# Substitutions in a minibinder against a MerR family regulator

The target is a MerR family transcriptional regulator from Saccharopolyspora shandongensis.

Target sequence: MSEDLIPIGVAAQRCGLAVSALRYWEERGLIRSVRNGSGHRCYDPGQLRRIALVRILRDTCMFRLDEIAVVLRGDAPGQRWMDVVEQRLAAIRAEQERLARAERCLGPFLTCTRDHPAEECPCLRDEIDRQLDEGAWTSDPLWTEIA

Starting binder sequence: STEAEEDAAYDAFLKMVMKHGSEEAAEQVMQLTEDELLEVAKMYVEYMAKGGDVQEFVKFIFNKMAEILEKRRQ

Structure prediction before any mutation:
């Protein structure tokens, strides 16, 4: 009962965080501490779970802290927490698509045996010419235009 | 006490970062050790006690924190 409180240093260690992050998150209103009898900053088990959640949302789900605040608060007039999740997911999917295009572009570079690929690689030259002919600023590389 | 002064310094500095700092500065702050945070917090309190301009301090501390973090990686 009386000793459910976790000092900030222990909480940081258990959650794999810097103490500075926990102090900053409290300043941002994402978590709340209490002071123990010695004046030390501590967290109850509910707040420890909340710290772990904030870490997951930030580090795994790539949310900004202001987005996390919306998720933690829940629905409010004019702002559904699920809208924030949908927007984050859409951003993640857009980044996946951008990275996939980069991967498709770079893969063929590894088949080039030239010492000076920018000037000598036939694959690269052909793709550059194709993009110039087709208004390339918006197009995928050659190998993605088949479908 | 010294502990109370240190805690007040932490809070003052973090409030300044929240109010005046960029998201990049906030990301740096969240990576600092407690001792590193105390170091920069004390710099802030001293700077403001001398009548310093908060916007100039934000620029200074962003670079200082970047230095601290870079040294730790080497």
């Amino acid at each position: 009962m009386s000793e459910d409180l976790i000092p900030i240093g222990v909480a940081a260690q258990r959650c794999g965080l810097a103490v500075s992050a926990l102090r900053y998150w409290e300043e941002r209103g994402l978590i709340r501490s209490v002071r123990n009898g010695s004046g030390h900053r501590c967290y109850d088990p509910g707040q420890l779970r909340r710290i772990a959640l904030v870490r997951i949302l930030r580090d795994t789900c790539m949310f900004r802290l202001d987005e996390i605040a919306v998720v933690l608060r829940g629905d409010a007039p004019g702002q559904r927490w699920m809208d924030v999740v949908e927007q984050r997911l859409a951003a993640i999917r857009a980044e996946q698509e951008r990275l996939a295009r980069a991967e498709r572009c770079l893969g063929p570079f590894l088949t080039c045996t030239r010492d000076h690929p920018a000037e000598e690689c036939p694959c690269l030259r052909d793709e550059i010419d194709r993009q110039l002919d087709e208004g390339a600023w918006t197009s995928d590389p050659l190998w993605t235009e088949i479908a | 006490s010294t502990e109370a002064e240190e805690d007040a310094a932490y809070d003052a500095f973090l409030k300044m970062v929240m109010k005046h700092g960029s998201e990049e500065a906030a990301e740096q702050v969240m990576q600092l050790t407690e001792d590193e945070l105390l170091e920069v917090a004390k710099m802030y309190v001293e700077y403001m006690a001398k009548g310093g301009d908060v916007q100039e301090f934000v620029k200074f501390i962003f670079n200082k924190m970047a230095e601290i973090l870079e040294k730790r990686r080497q």

All structures and effects described here are computed predictions, with no laboratory measurement behind them.

## Helix 1 and the loop beside target S20

Round 1 changes D to Y at position 11, in binder helix 1, and is predicted to weaken binding greatly relative to the starting design. Binder D11 lies near the like charge of target E27, yet with tyrosine the binder can no longer be placed reliably. Target arginines are also nearby, so the acid may attract more than it repels, or the ring may be too bulky.

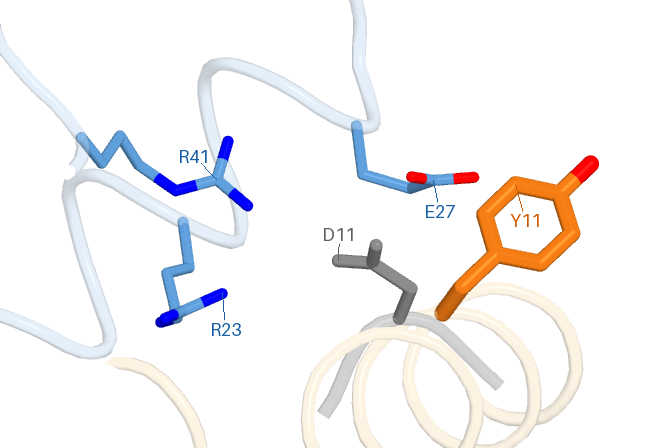
D to Y at position 11 is shown near target R23, E27 and R41, with the old side chain gray, the new one orange and target residues blue. Here and below, any dashes link polar atoms that lie close in one sampled model; the discussion ignores those that don't recur across predictions.

In round 2, D to E at position 7, also in helix 1, is predicted to strengthen binding, and the variant becomes the best design so far. Both acids form salt bridges with target R23, R35 and R41. The longer glutamate may reach this arginine cluster more comfortably in this design, but the unchanged partners leave the gain unexplained.

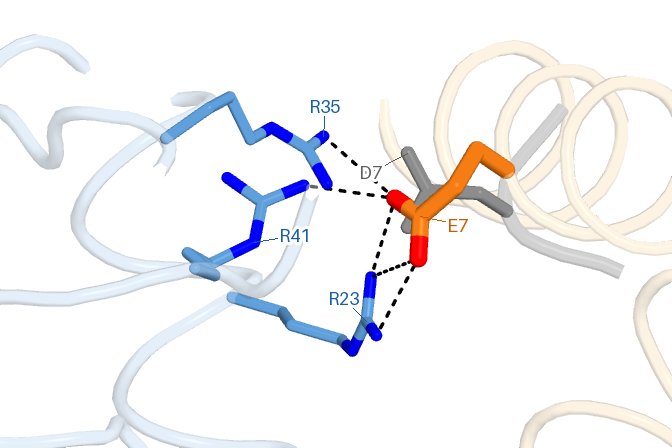
D to E at position 7 is shown with target R23, R35 and R41.

Round 3 substitutes L to K at position 32, in the loop between helices 2 and 3, and predicted binding weakens sharply. Binder L32 hydrogen bonds to target S20 through its backbone, whereas the variant yields no dependable complex. Lysine has the same backbone, so the cause may be lost hydrophobic support for the loop or added positive charge near an arginine-rich surface.

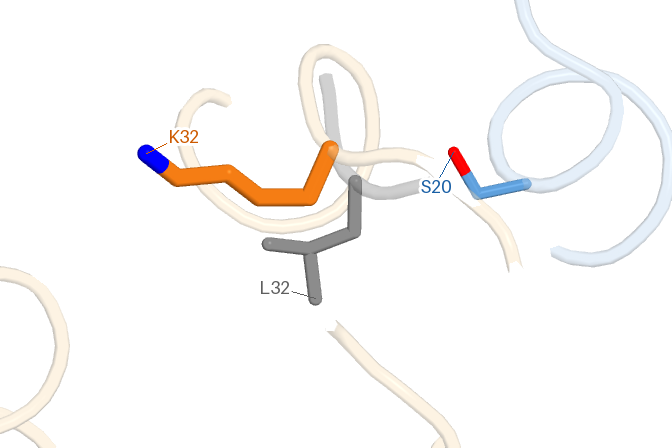
L to K at position 32 is shown with target S20.

Round 4 combines Y to D at position 10, D to K at position 11 and V to I at position 17, all in helix 1, with L to Y at position 37 in helix 3. The set is predicted to weaken binding greatly. Beforehand, binder Y10, V17 and L37 rest against target R23, Y24 and S20, respectively; afterward, the binder's placement is uncertain. Lysine near the target arginines is a plausible cause, but no substitution is isolated.

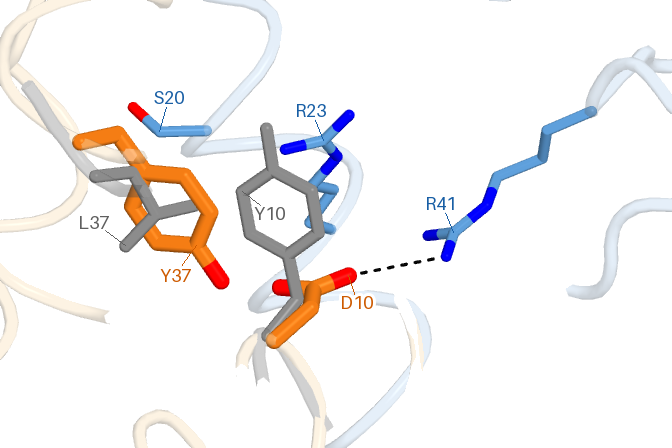
L to Y at position 37 and Y to D at position 10 appear with target S20, R23 and R41.

## Packing against target R23

In round 5, Y to I at position 10 leaves predicted binding about the same. Isoleucine lies against target R23 as tyrosine does. The salt bridge from binder E34 to that arginine gives way to one from binder D11, and a backbone hydrogen bond to target S20 shifts from binder T33 to V29. Binder E23 also approaches the like charge of target D66. These changes may offset one another, and the substitution is not kept.

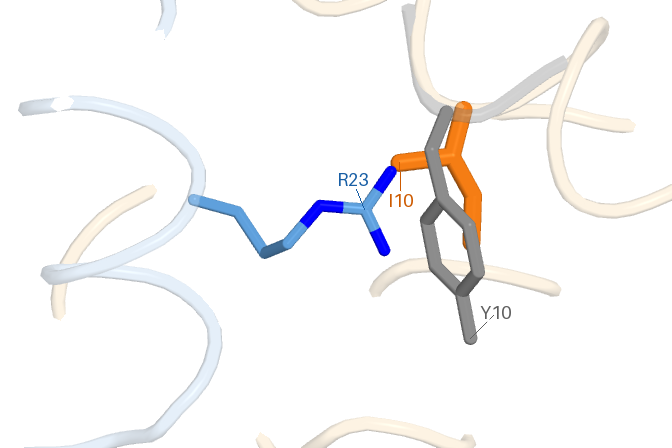
Y to I at position 10 is shown with target R23.

Y to L at position 10, in round 6, likewise makes little difference to predicted binding and is set aside. Leucine keeps the contact with target R23 and brings the same rearrangements, except for the bond from binder V29. The position appears to need no aromatic ring, since aliphatic side chains cover the arginine about as well.

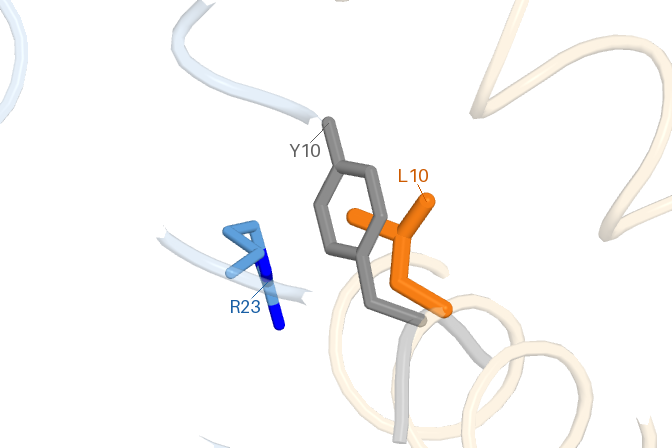
Y to L at position 10 is shown with target R23.

## Helices 2 and 3 and their surroundings

Round 7 makes K to R at position 15 in helix 1, A to S at position 26 and E to H at position 27 in helix 2, and L to M at position 32. Predicted binding is much weaker. Binder R15 turns a packing contact with target E27 into a salt bridge, S26 adds a hydrogen bond to target Y24, and M32 keeps the backbone bond to target S20. However, binder H27 loses the salt bridge to target R58, and binder T33 loses its bond to target S20. The losses may outweigh the additions, although the round cannot separate them.

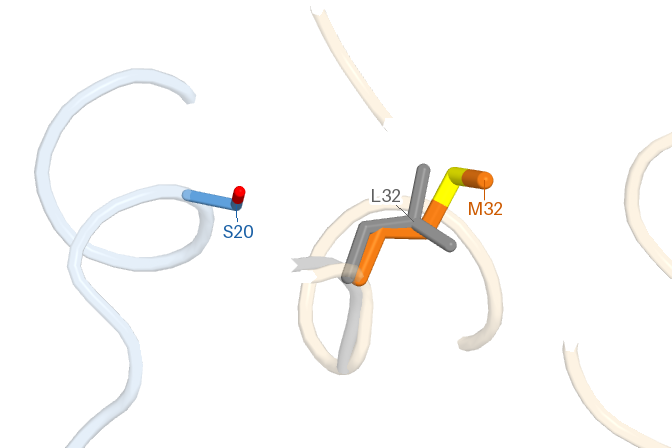
L to M at position 32 is shown with target S20.

In round 8, E to R at position 27 alone is predicted to weaken binding greatly. The salt bridge to target R58 is reduced to a glancing contact between arginines, which probably replaces attraction with repulsion.

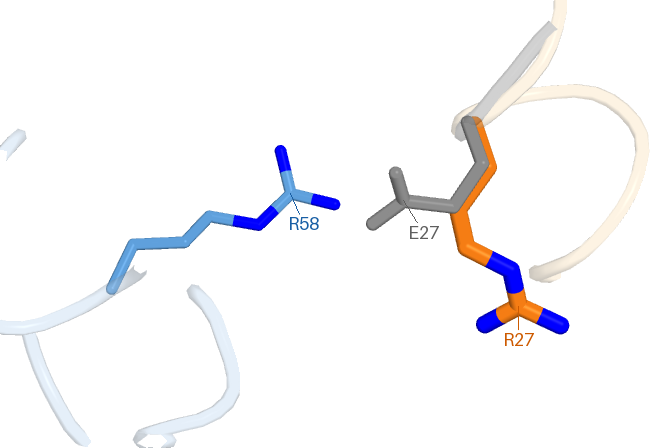
E to R at position 27 is shown with target R58.

Round 9 tries E to T at position 27, which is predicted to weaken binding, though less severely. Short, neutral threonine makes no lasting contact with the target. Together with round 8, this suggests that losing the bridge to target R58 is costly and that reversing the charge costs more.

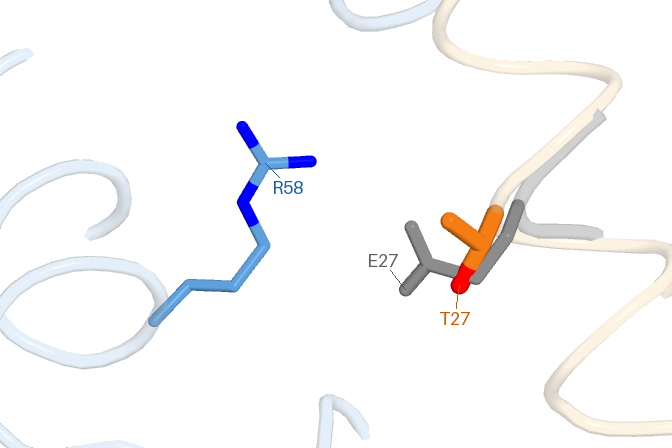
E to T at position 27 is shown with target R58.

With E to K at position 34, in helix 3, round 10 gives a large drop in predicted binding. Binder E34 sits against target V19 and pairs with target R23, while the variant has no reliable bound arrangement. Rounds 5 and 6 lose that salt bridge without apparent harm, so the added positive charge is the likelier problem.

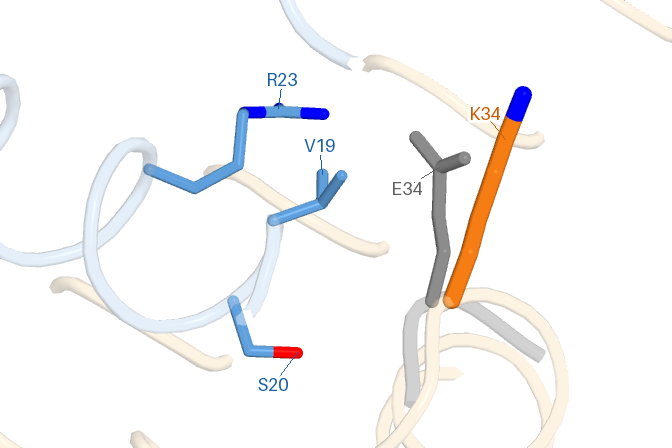
E to K at position 34 is shown with target V19, S20 and R23.

## Along the target helix from S20 to R28

Round 11 changes M to H at position 18, in helix 1, and is predicted to strengthen binding. Methionine only packs against target E27 and R28, whereas histidine also hydrogen bonds to both. A ring that can donate and accept hydrogen bonds plausibly suits this charged pair. Binder K15 gains a salt bridge to target E27, and binder D11 is no longer close to that acid. The best design so far now carries E7 and H18.

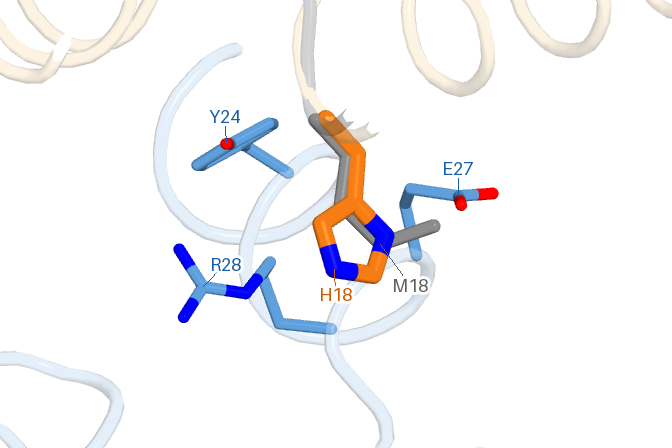
M to H at position 18 is shown with target Y24, E27 and R28.

Round 12 combines E to D at position 7, Y to I at position 10, A to G at position 26 and, in helix 4, E to G at position 67. Predicted binding strengthens, and all four are carried forward. Binder D7 keeps the arginine salt bridges and adds a backbone hydrogen bond to target R23, which I10 still covers. Binder G26 only grazes target Y24, where alanine packed, and position 67 has no stable target contact in either form.

Elsewhere, binder D11 pairs with target R23 in place of binder E34, and backbone bonds from binder V29 and M30 to target S20 replace that from T33. Glycine may let helix 2 settle closer, but no single substitution can be credited. Earlier rounds prefer E7 to D7 and find I10 neutral, so context may matter.

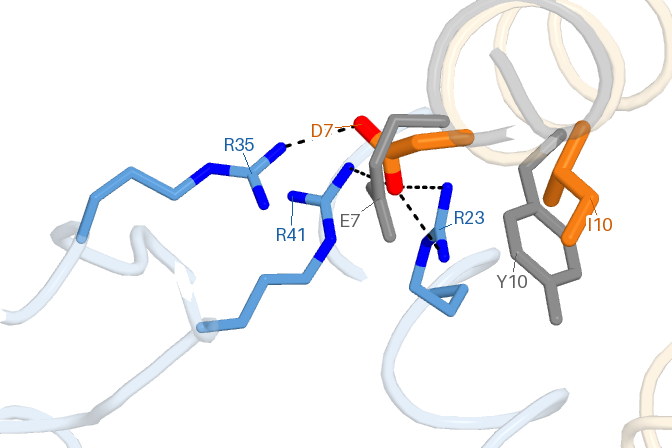
E to D at position 7 and Y to I at position 10 appear with target R23, R35 and R41.

In round 13, L to I at position 32 leaves predicted binding essentially unchanged and is not retained. The backbone bond to target S20 persists, and binder M30 gains contact with target W25. The contrast with lysine suggests that this loop position prefers a hydrophobic side chain, with some freedom of shape.

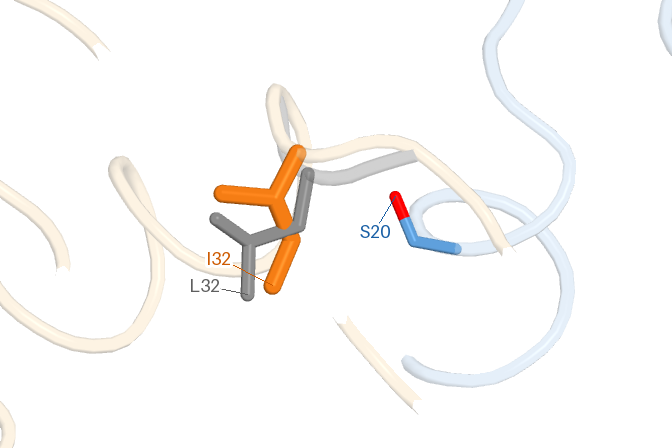
L to I at position 32 is shown with target S20.

Round 14 introduces I to Q at position 10 and L to H at position 14 in helix 1, with E to L at position 27 and Q to L at position 31 in helix 2. The combination is predicted to weaken binding greatly. Binder Q10 still meets target R23, and H14 keeps leucine's contacts with target R23, Y24 and E27 while adding a hydrogen bond to target S20. Binder L31 loses a marginal contact with that serine, and the backbone bonds from binder M30 and L32 disappear. Binder L27 cannot pair with target R58, a likely contributor given round 9.

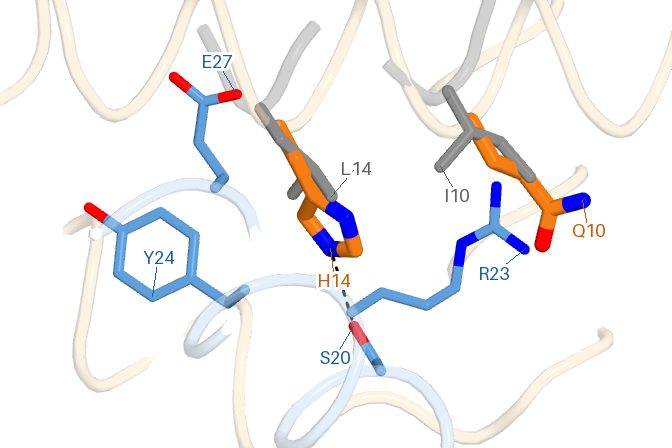
L to H at position 14 and I to Q at position 10 appear with target S20, R23, Y24 and E27.

Round 15 makes V to Y at position 29, in helix 2, and predicted binding falls steeply. Tyrosine retains the backbone bond to target S20 but loses valine's packing against target Y24. Binder E23 trades its bridge to target R64 for one to R28 and a bond to the L65 backbone, while binder M30 reaches target W25. The large ring may displace the helix, at a cost that the new contacts do not recover.

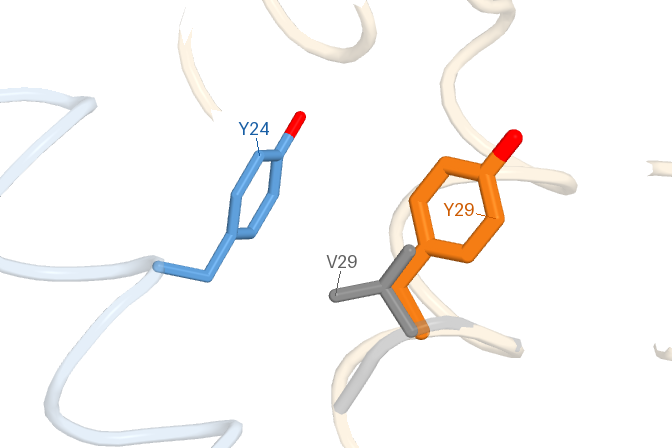
V to Y at position 29 is shown with target Y24.

## Charged side chains around the hydrophobic patch

Round 16 brings together D to N at position 11, V to M at position 17, E to K at position 23 in helix 2, and L to Q at position 37. Binding is predicted to be far weaker. In the best design so far, binder D11 pairs with target R23 and R41, and binder E23 with target R64, while binder V17 and L37 touch target Y24 and S20. The variant's complex is too uncertain to interpret. Removing acids that face arginines may contribute, as may altered packing.

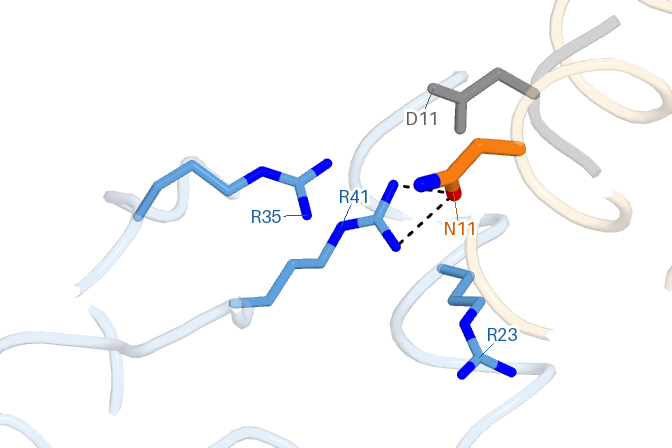
D to N at position 11 is shown with target R23, R35 and R41.

In round 17, D to K at position 11, E to W at position 27, M to F at position 30 and L to I at position 32 are together predicted to weaken binding greatly. No trustworthy complex emerges. The set removes acids paired with target R23, R41 and R58, and puts a rigid ring where flexible M30, in binder helix 2, fits against target A21, Y24 and L65. Binder I32 is neutral alone, so suspicion falls on the other three.

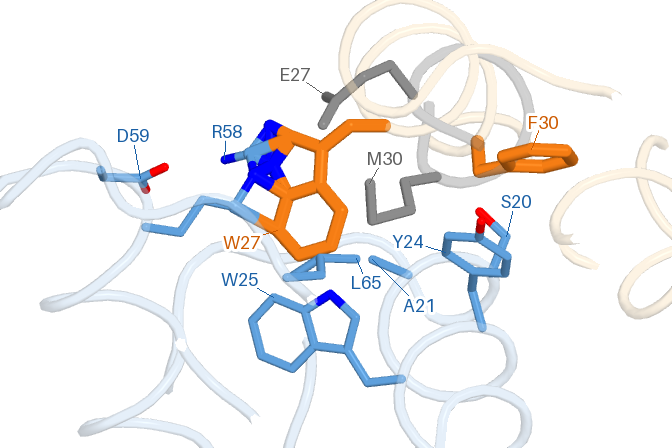
M to F at position 30 and E to W at position 27 appear with target S20, A21, Y24, W25, R58, D59 and L65.

Round 18 tests K to R at position 15 by itself, with no appreciable change in predicted binding. Arginine stays against target E27 but lacks lysine's salt bridge. Binder E23 loses its bridge to target R64, and binder V29 and M30 lose their bonds to target S20. The contacts do not explain why this costs so little, and K15 is retained.

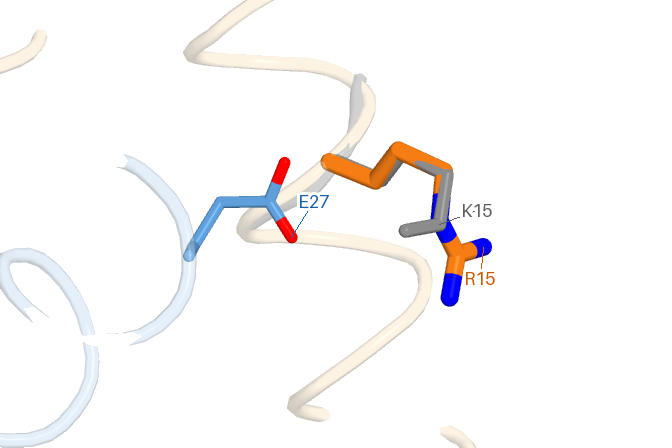
K to R at position 15 is shown with target E27.

## The whole interface

The best design overall comes from round 12 and is predicted to bind much more strongly than the start. It carries Y to I at position 10, M to H at position 18, A to G at position 26 and E to G at position 67, with position 7 back at its original D.

Final binder sequence: STEAEEDAAIDAFLKMVHKHGSEEAGEQVMQLTEDELLEVAKMYVEYMAKGGDVQEFVKFIFNKMAGILEKRRQ

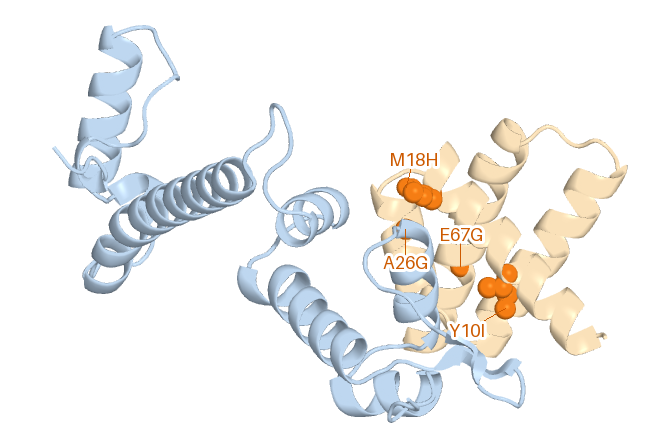
The final complex is shown with the target pale blue, the binder pale orange and side chains that differ from the start as orange spheres.

The predictions favor a binder that meets this target's arginines with acids: D or E at position 7 for target R23, R35 and R41, D at position 11 beside it, and E at position 27 for target R58. They also favor histidine at position 18, hydrogen bonding to target E27 and R28.

Between these polar sites, the favored design places binder L14, V17, V29 and M30 around target Y24, although only V29 is tested alone. The binder backbone at positions 29, 30 and 32 bonds to target S20. Position 10 accepts Y, I or L, position 32 accepts L or I, and position 15 accepts K or R. The predictions disfavor positive charge at binder positions 27, 32 and 34, loss of the acid at position 27, and tyrosine at positions 11 and 29.